# Fitting an antibody to a surface of mixed charge and hydrophobicity

How can one binder cover hydrophobic patches while accommodating the acidic and basic side chains between them? That is the problem posed by this site on a Streptomyces protein of the nuclear transport factor 2 family.

Target sequence: MGRNTETLQRFLALIESGAIEEALRLMDPEVVIHEAESLPYSGDFHGPEGFIRLAETVFGLATLSLSDVRLLEDGDTVISRSKAKFTARATGRVLETEVVELYTFRDARIIEIDAFYKDTHAVVEILRP

Starting antibody Fv: VH: EVQLQQSGAELVKPGASVKLSCTASGFTSTSIFIHWVKQRPEKGLEWIGRILPILGSTKYDPKFQDKATITADTSSNTAYLQLSSLTSEDTAVYYCAGYVGVEKAYWGQGTTLTVSS VL: DIQMTQSPASLSASVGETVTITCRASGNIKIFLAWYQQKQGKSPQLLVYNAFVLADGVPSRFSGSGSGTQYSLKINSLQPEDFGSYYCQHYKDDPYTFGGGTKLEIK

Folding the sequences together gives this model.
Amino acid sequence: MGRNTETLQRFLALIESGAIEEALRLMDPEVVIHEAESLPYSGDFHGPEGFIRLAETVFGLATLSLSDVRLLEDGDTVISRSKAKFTARATGRVLETEVVELYTFRDARIIEIDAFYKDTHAVVEILRP
Amino acid sequence: EVQLQQSGAELVKPGASVKLSCTASGFTSTSIFIHWVKQRPEKGLEWIGRILPILGSTKYDPKFQDKATITADTSSNTAYLQLSSLTSEDTAVYYCAGYVGVEKAYWGQGTTLTVSS
Amino acid sequence: DIQMTQSPASLSASVGETVTITCRASGNIKIFLAWYQQKQGKSPQLLVYNAFVLADGVPSRFSGSGSGTQYSLKINSLQPEDFGSYYCQHYKDDPYTFGGGTKLEIK
Repeated sequence: MGRNTETLQRFLALIESGAIEEALRLMDPEVVIHEAESLPYSGDFHGPEGFIRLAETVFGLATLSLSDVRLLEDGDTVISRSKAKFTARATGRVLETEVVELYTFRDARIIEIDAFYKDTHAVVEILRP
Repeated sequence: EVQLQQSGAELVKPGASVKLSCTASGFTSTSIFIHWVKQRPEKGLEWIGRILPILGSTKYDPKFQDKATITADTSSNTAYLQLSSLTSEDTAVYYCAGYVGVEKAYWGQGTTLTVSS
Repeated sequence: DIQMTQSPASLSASVGETVTITCRASGNIKIFLAWYQQKQGKSPQLLVYNAFVLADGVPSRFSGSGSGTQYSLKINSLQPEDFGSYYCQHYKDDPYTFGGGTKLEIK
């Protein structure tokens, strides 16, 4: 298991446990998070505080749980494949789908997160009011 | 019970500086953004800026960049707004607002600042 | 910077009427839009976040809609407690600019 994979596992565990300040220290100050263009929360989010704003916006639309997380490391990138369950807050509708995220590392810190959804259209539809 | 308690009214002279405070209580999260908002008499709301206390990071509306300084003291759960080189244009009510996620906003009661010669 | 143009600036209506307040953004703000209510002499209160989600305790007669650059707040069957000022605010990118406000008065 490589250093970047271990860092990502720690990051995900810290987020899950609510240890947000510690999780943010694993991010580069210049980190960028990319979300798919068709999503209601699409865009580029800059810095650790951009990550927080994105997470809070998504949580305001839906609860999200990830499971069956599998990690693959290739150079400076760790690929995360997971099952994702969205439960829309406005309607209670549920979507089970898959997400792939590419975490790029520099100096053992996350510098880029690029999110890909198996079915972006389904996510847009369950988040529609 | 979640509350934001702001410091009391201020009457100050032009050219002075003032430091307003906003003390948070009852919050269970440590990743709370604190915002400052200005409202002049019979005017709308103007966003001054925000701070994320756990990182100490701030952002300002450019028109307040040289007027306002936002700080926080995490040990006392208090955010501060310092206003410098006061003029009559700074006479306003100043609000702080704390957000738990995007879905819950808690506003302080406002602090009236009067700048008068 | 993204500017918010809110209309109308003032609006008179009777109890029981339905009203709509609009905000236009100078750039695409996606879901990142909130609505606030401010009663005379009081602090603002969050009504709607993420463009269409009601904050806790907000009556269902309020609804938010819109996307991209055009957003609306609709109040069905106005009640006496609904009179006051309303503001939109985006939080897409800094600065988080407010609209100019709408004063809703009893006719």

Numbering runs sequentially along each chain, without an antibody numbering scheme. All structures and outcomes come from comparing computed interfaces, not from measurement. The starting Fv is the first lead.

## Heavy-chain S57D, light-chain F32H

Could you say whether S57D with F32H is favourable for binding?

Result: No, it is predicted to be strongly unfavourable. In CDR-H2, S57 trades its hydrogen bond to target E49 for an acid facing an acid. In CDR-L1, the smaller, more polar H32 keeps target T57 but loses Y41 and F45. Either edit could be responsible, and neither is kept.

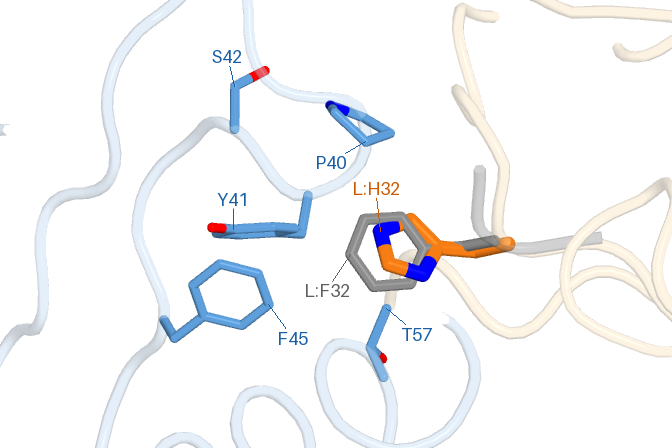
Light-chain F32H, old side chain gray and new orange, with target Y41, F45 and T57 in blue. Only one of the repeated predictions is pictured each time, with dashes for its possible hydrogen bonds; the text goes by what most predictions agree on, which may be fewer bonds.

## Heavy-chain G101R, light-chain F32W

Is it correct that G101R with F32W outperforms the current lead?

Result: Correct, it is predicted to bind better. R101 in CDR-H3 reaches target F59, whereas glycine only grazed E56. W32 preserves the packing against target Y41, F45 and T57 and adds a hydrogen bond to T57, plausibly through its indole NH. The pair shares the credit and becomes the current lead.

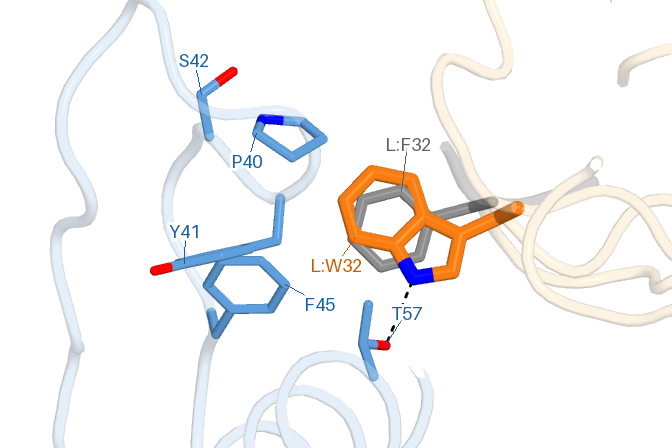
Light-chain F32W beside target Y41, F45 and T57.

## Light-chain K30R and K92F

Where does K30R with K92F belong: stronger binder, weaker binder or no change?

Result: A much weaker predicted binder, so the lead stands. Position 30 still hydrogen-bonds to target S42, and the backbone at 92, in CDR-L3, to target R53. Light-chain N50 loses its packing on target L61, but the contacts hardly explain so large a drop.

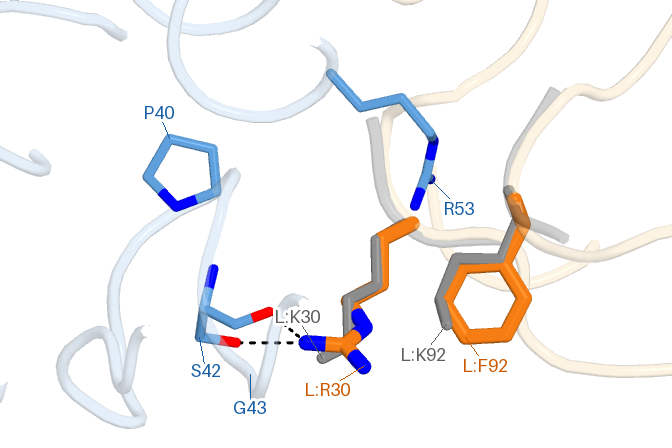
Light-chain K30R and K92F with target P40, S42, G43 and R53.

## Heavy-chain F33W, light-chain W32F

Is F33W with W32F a favourable change?

Result: No, predicted binding falls sharply, and both are discarded. W33 in CDR-H1 gains a hydrogen bond to target E56 but stops packing against R53. F32 gives up target Y41 and the hydrogen bond to T57, hinting that tryptophan fits there better.

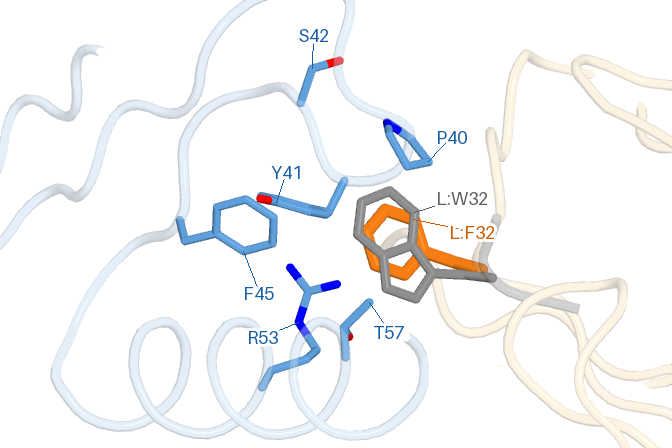
Light-chain W32F near target Y41, F45 and T57.

## Heavy-chain I54R, light-chain F52D

Does I54R with F52D outperform the current lead?

Result: No, it is predicted to do far worse, and the lead stands. I54 rested against target E21, and F52 in CDR-L2 covered target L61, A90 and P129. No reliable pose emerges, but a carboxylate would probably suit that nonpolar patch poorly.

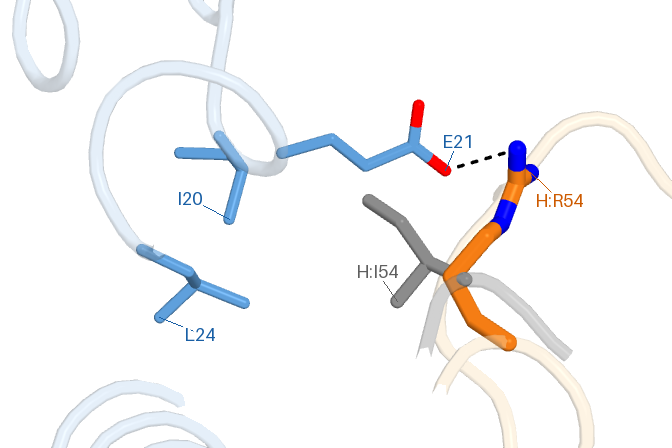
Heavy-chain I54R with target I20, E21 and L24.

## Heavy-chain F33W and S57D, light-chain V53L

Do F33W, S57D and V53L make a stronger, weaker or unchanged binder?

Result: Much weaker, by prediction, and none is kept. F33 lay against target E49, I52 and R53, S57 grazed E49, and V53 in CDR-L2 skimmed G60, L61 and R89. The model cannot place this design confidently, leaving the cause unclear.

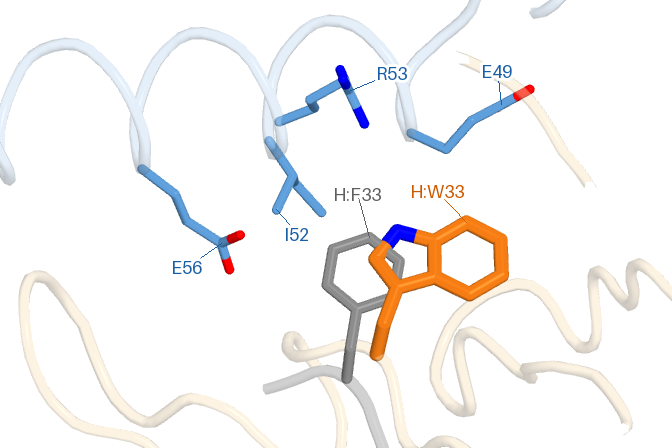
Heavy-chain F33W with target E49, I52, R53 and E56.

## Heavy-chain R50Y, light-chain I31P

Would R50Y with I31P favour binding?

Result: No, the prediction is strongly unfavourable, and the lead stays. Tyrosine cannot reproduce the salt bridge from R50 in CDR-H2 to target E49. Proline may distort CDR-L1, where I31 touched target P40 and L61. With no dependable pose, both explanations are tentative.

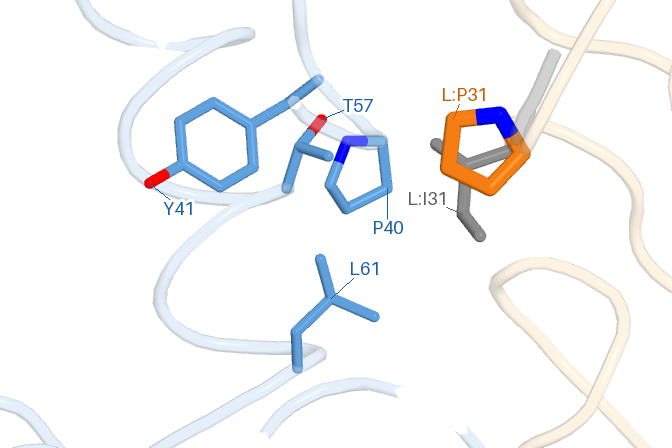
Light-chain I31P, laid onto the earlier design's pose, with target P40 and L61.

## Heavy-chain F33L, light-chain D93Y

Is it correct that F33L with D93Y beats the current lead?

Result: Incorrect, it is predicted to underperform and is dropped. L33 retains target R53 but loses E49 and I52, suggesting that leucine covers this helix less well than a ring. In CDR-L3, D93 brushed target R53, while Y93 finds no consistent partner.

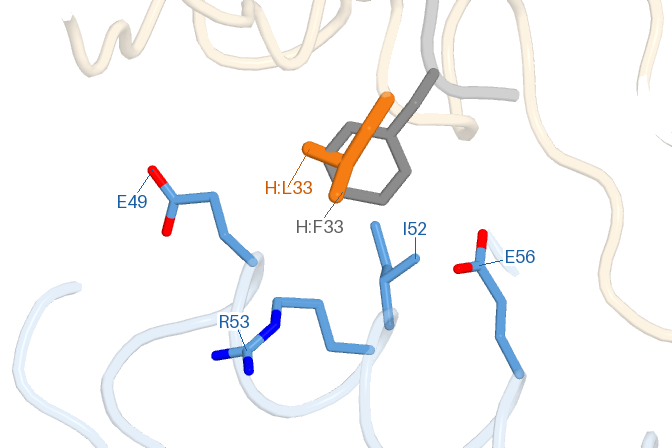
Heavy-chain F33L against target E49, I52, R53 and E56.

## Light-chain F52H and D93E

Which bin fits F52H with D93E: stronger, weaker or no change?

Result: Weaker in the model, so the lead is unchanged. H52 holds target P129 but lets go of L61 and A90. E93, like aspartate, only brushes target R53, making the lost hydrophobic cover the likelier cause.

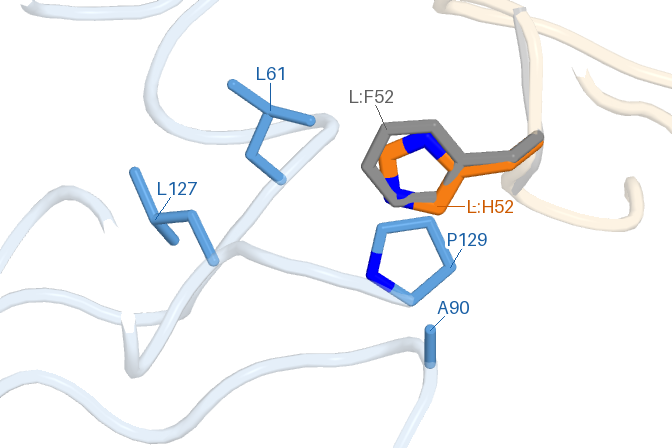
Light-chain F52H beside target L61, A90, L127 and P129.

## Heavy-chain I54N, light-chain I31S

Could you say whether I54N with I31S is favourable?

Result: No, it is predicted to be very unfavourable and is set aside. The binder shifts, with N54 hydrogen-bonding to target E56 instead of lying against E21. S31 loses target P40 and L61, and the salt bridge from heavy-chain R50 to target E49 breaks. The isoleucines may help hold the original orientation.

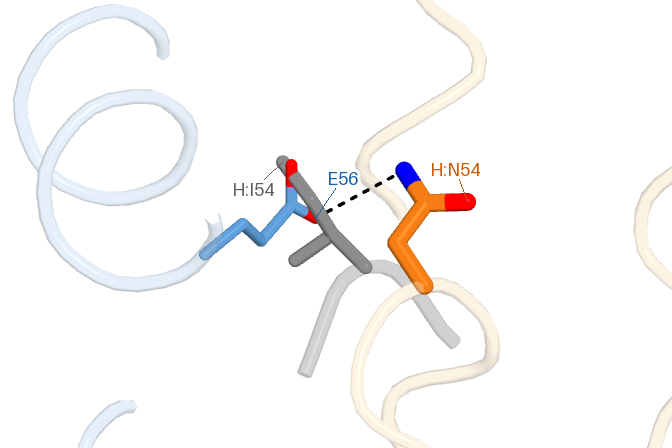
Heavy-chain I54N and target E56, with the old binder laid onto the new pose.

## Heavy-chain R101G, light-chain V53L

Does R101G with V53L improve on the current lead?

Result: Yes, predicted binding improves, and this becomes the current lead. The longer L53 packs against target L61 and A90, where valine made little contact. Restoring glycine sacrifices target F59, while neighbouring heavy-chain V102 regains target T57. The arginine appears dispensable, though either edit could drive the gain.

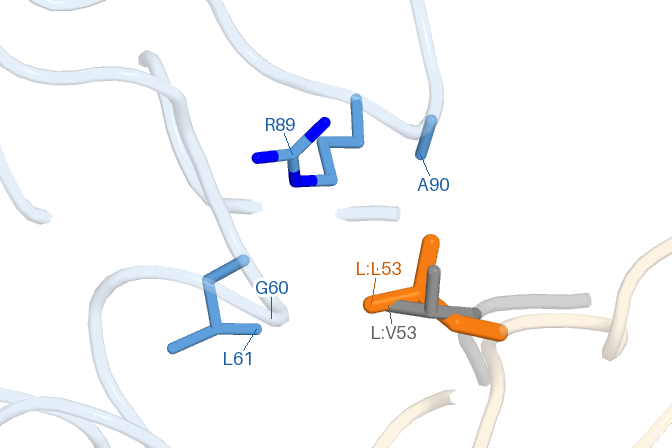
Light-chain V53L with target G60, L61, R89 and A90.

## Heavy-chain I54V and G101L

Is the design with I54V and G101L stronger, weaker or unchanged?

Result: A weaker predicted binder, and it is not kept. V54 packs against target E21, which isoleucine only grazed, but L101 finds no stable contact. Heavy-chain V102 loses target T57, as it did beside arginine, so bulk at 101 may disturb the loop.

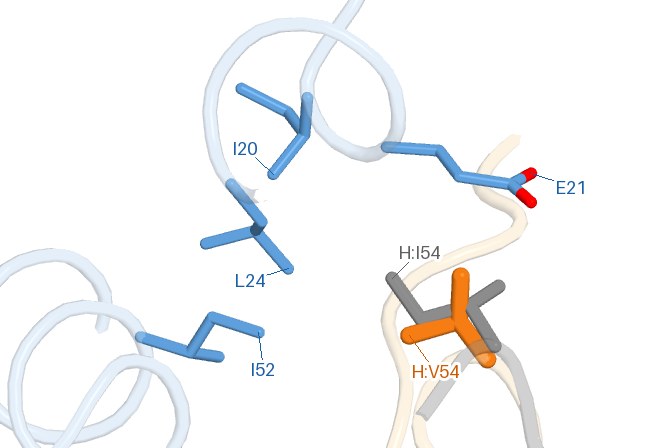
Heavy-chain I54V near target I20, E21, L24 and I52.

## Heavy-chain R50H, light-chain Y49L

Is R50H with Y49L favourable for binding?

Result: No, the predicted loss is large, and the lead stands. The shorter, mostly neutral H50 loses the salt bridge to target E49. Framework residue Y49 lay against target G60 and hydrogen-bonded to its backbone, and leucine does neither. Both losses may matter.

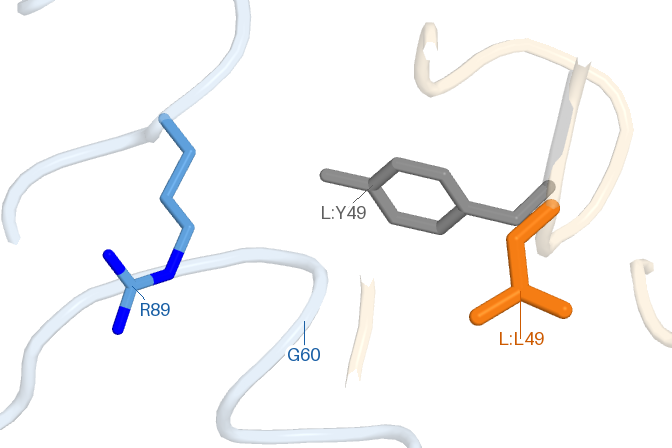
Light-chain Y49L beside target G60 and R89.

## Heavy-chain F33Y and L55G

Is it correct that F33Y with L55G surpasses the current lead?

Result: Incorrect, it is predicted to fall far short and is discarded. Tyrosine adds a hydroxyl to the ring that met target E49, I52 and R53. Glycine removes the CDR-H2 side chain covering target L24, P48 and E49. No trustworthy pose is available to show which matters.

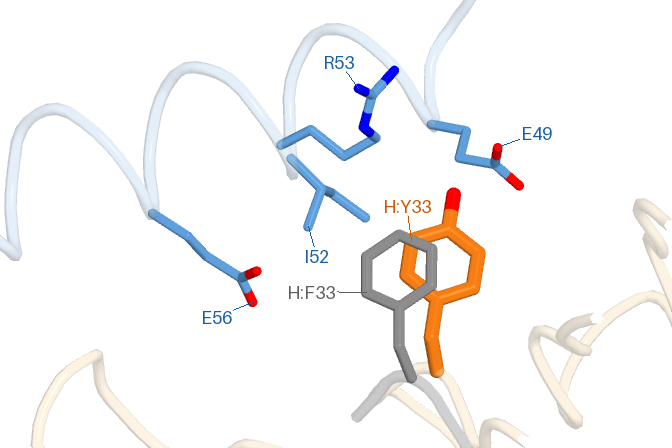
Heavy-chain F33Y, laid onto the earlier design's pose, with target E49, I52, R53 and E56.

## Heavy-chain S31I, F33W and S57D

How do S31I, F33W and S57D sort: stronger, weaker or no change?

Result: A stronger predicted binder, which becomes the current lead. I31 in CDR-H1 packs against target I20 and I52, which serine only skimmed. W33 keeps target E49, I52 and R53, and adds packing and a hydrogen bond with E56. D57 again replaces a hydrogen bond with like charge near target E49.

F33W and S57D both appeared in poorer designs, so context seems to matter. The unsuccessful design combining them with light-chain V53L differs only in having heavy-chain S31 and R101.

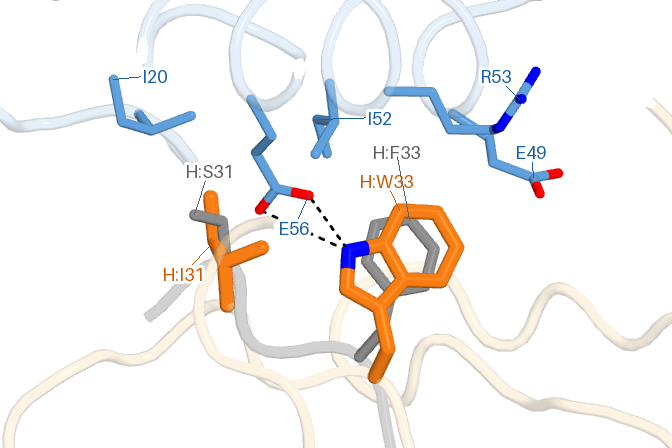
Heavy-chain F33W and S31I with target I20, E49, I52, R53 and E56.

## What this target wants

That last design is the best overall, with a confidently modelled interface and far better predicted binding than the start. It carries heavy-chain S31I, F33W and S57D and light-chain F32W and V53L.

Final sequence: VH: EVQLQQSGAELVKPGASVKLSCTASGFTSTIIWIHWVKQRPEKGLEWIGRILPILGDTKYDPKFQDKATITADTSSNTAYLQLSSLTSEDTAVYYCAGYVGVEKAYWGQGTTLTVSS VL: DIQMTQSPASLSASVGETVTITCRASGNIKIWLAWYQQKQGKSPQLLVYNAFLLADGVPSRFSGSGSGTQYSLKINSLQPEDFGSYYCQHYKDDPYTFGGGTKLEIK

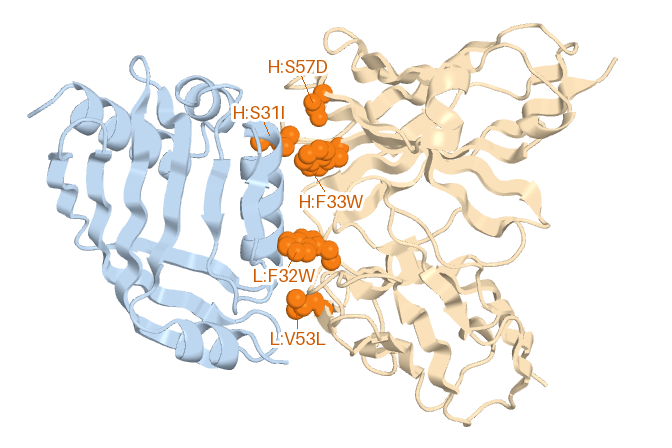
The final complex, target pale blue and binder pale orange, with side chains that differ from the start as orange spheres.

The predictions favor large aromatics that can also hydrogen-bond: light-chain W32 at target Y41, F45 and T57, light-chain Y49 at target G60 and, in the right context, heavy-chain W33 across target E49, I52, R53 and E56. Heavy-chain R50 supplies the positive partner for target E49.

Around these, they favor hydrophobic cover: heavy-chain I31 on target I20 and I52, heavy-chain I54 and L55 by target E21 and P48, and light-chain I31, F52 and L53 around target L61. Glycine seems sufficient at heavy-chain 101, and D57 in that chain is tolerated without being shown to help.

The predictions argue against replacing heavy-chain R50, shrinking the aromatics or making the hydrophobic contacts polar. Because every design combines edits, each single-position preference remains an inference.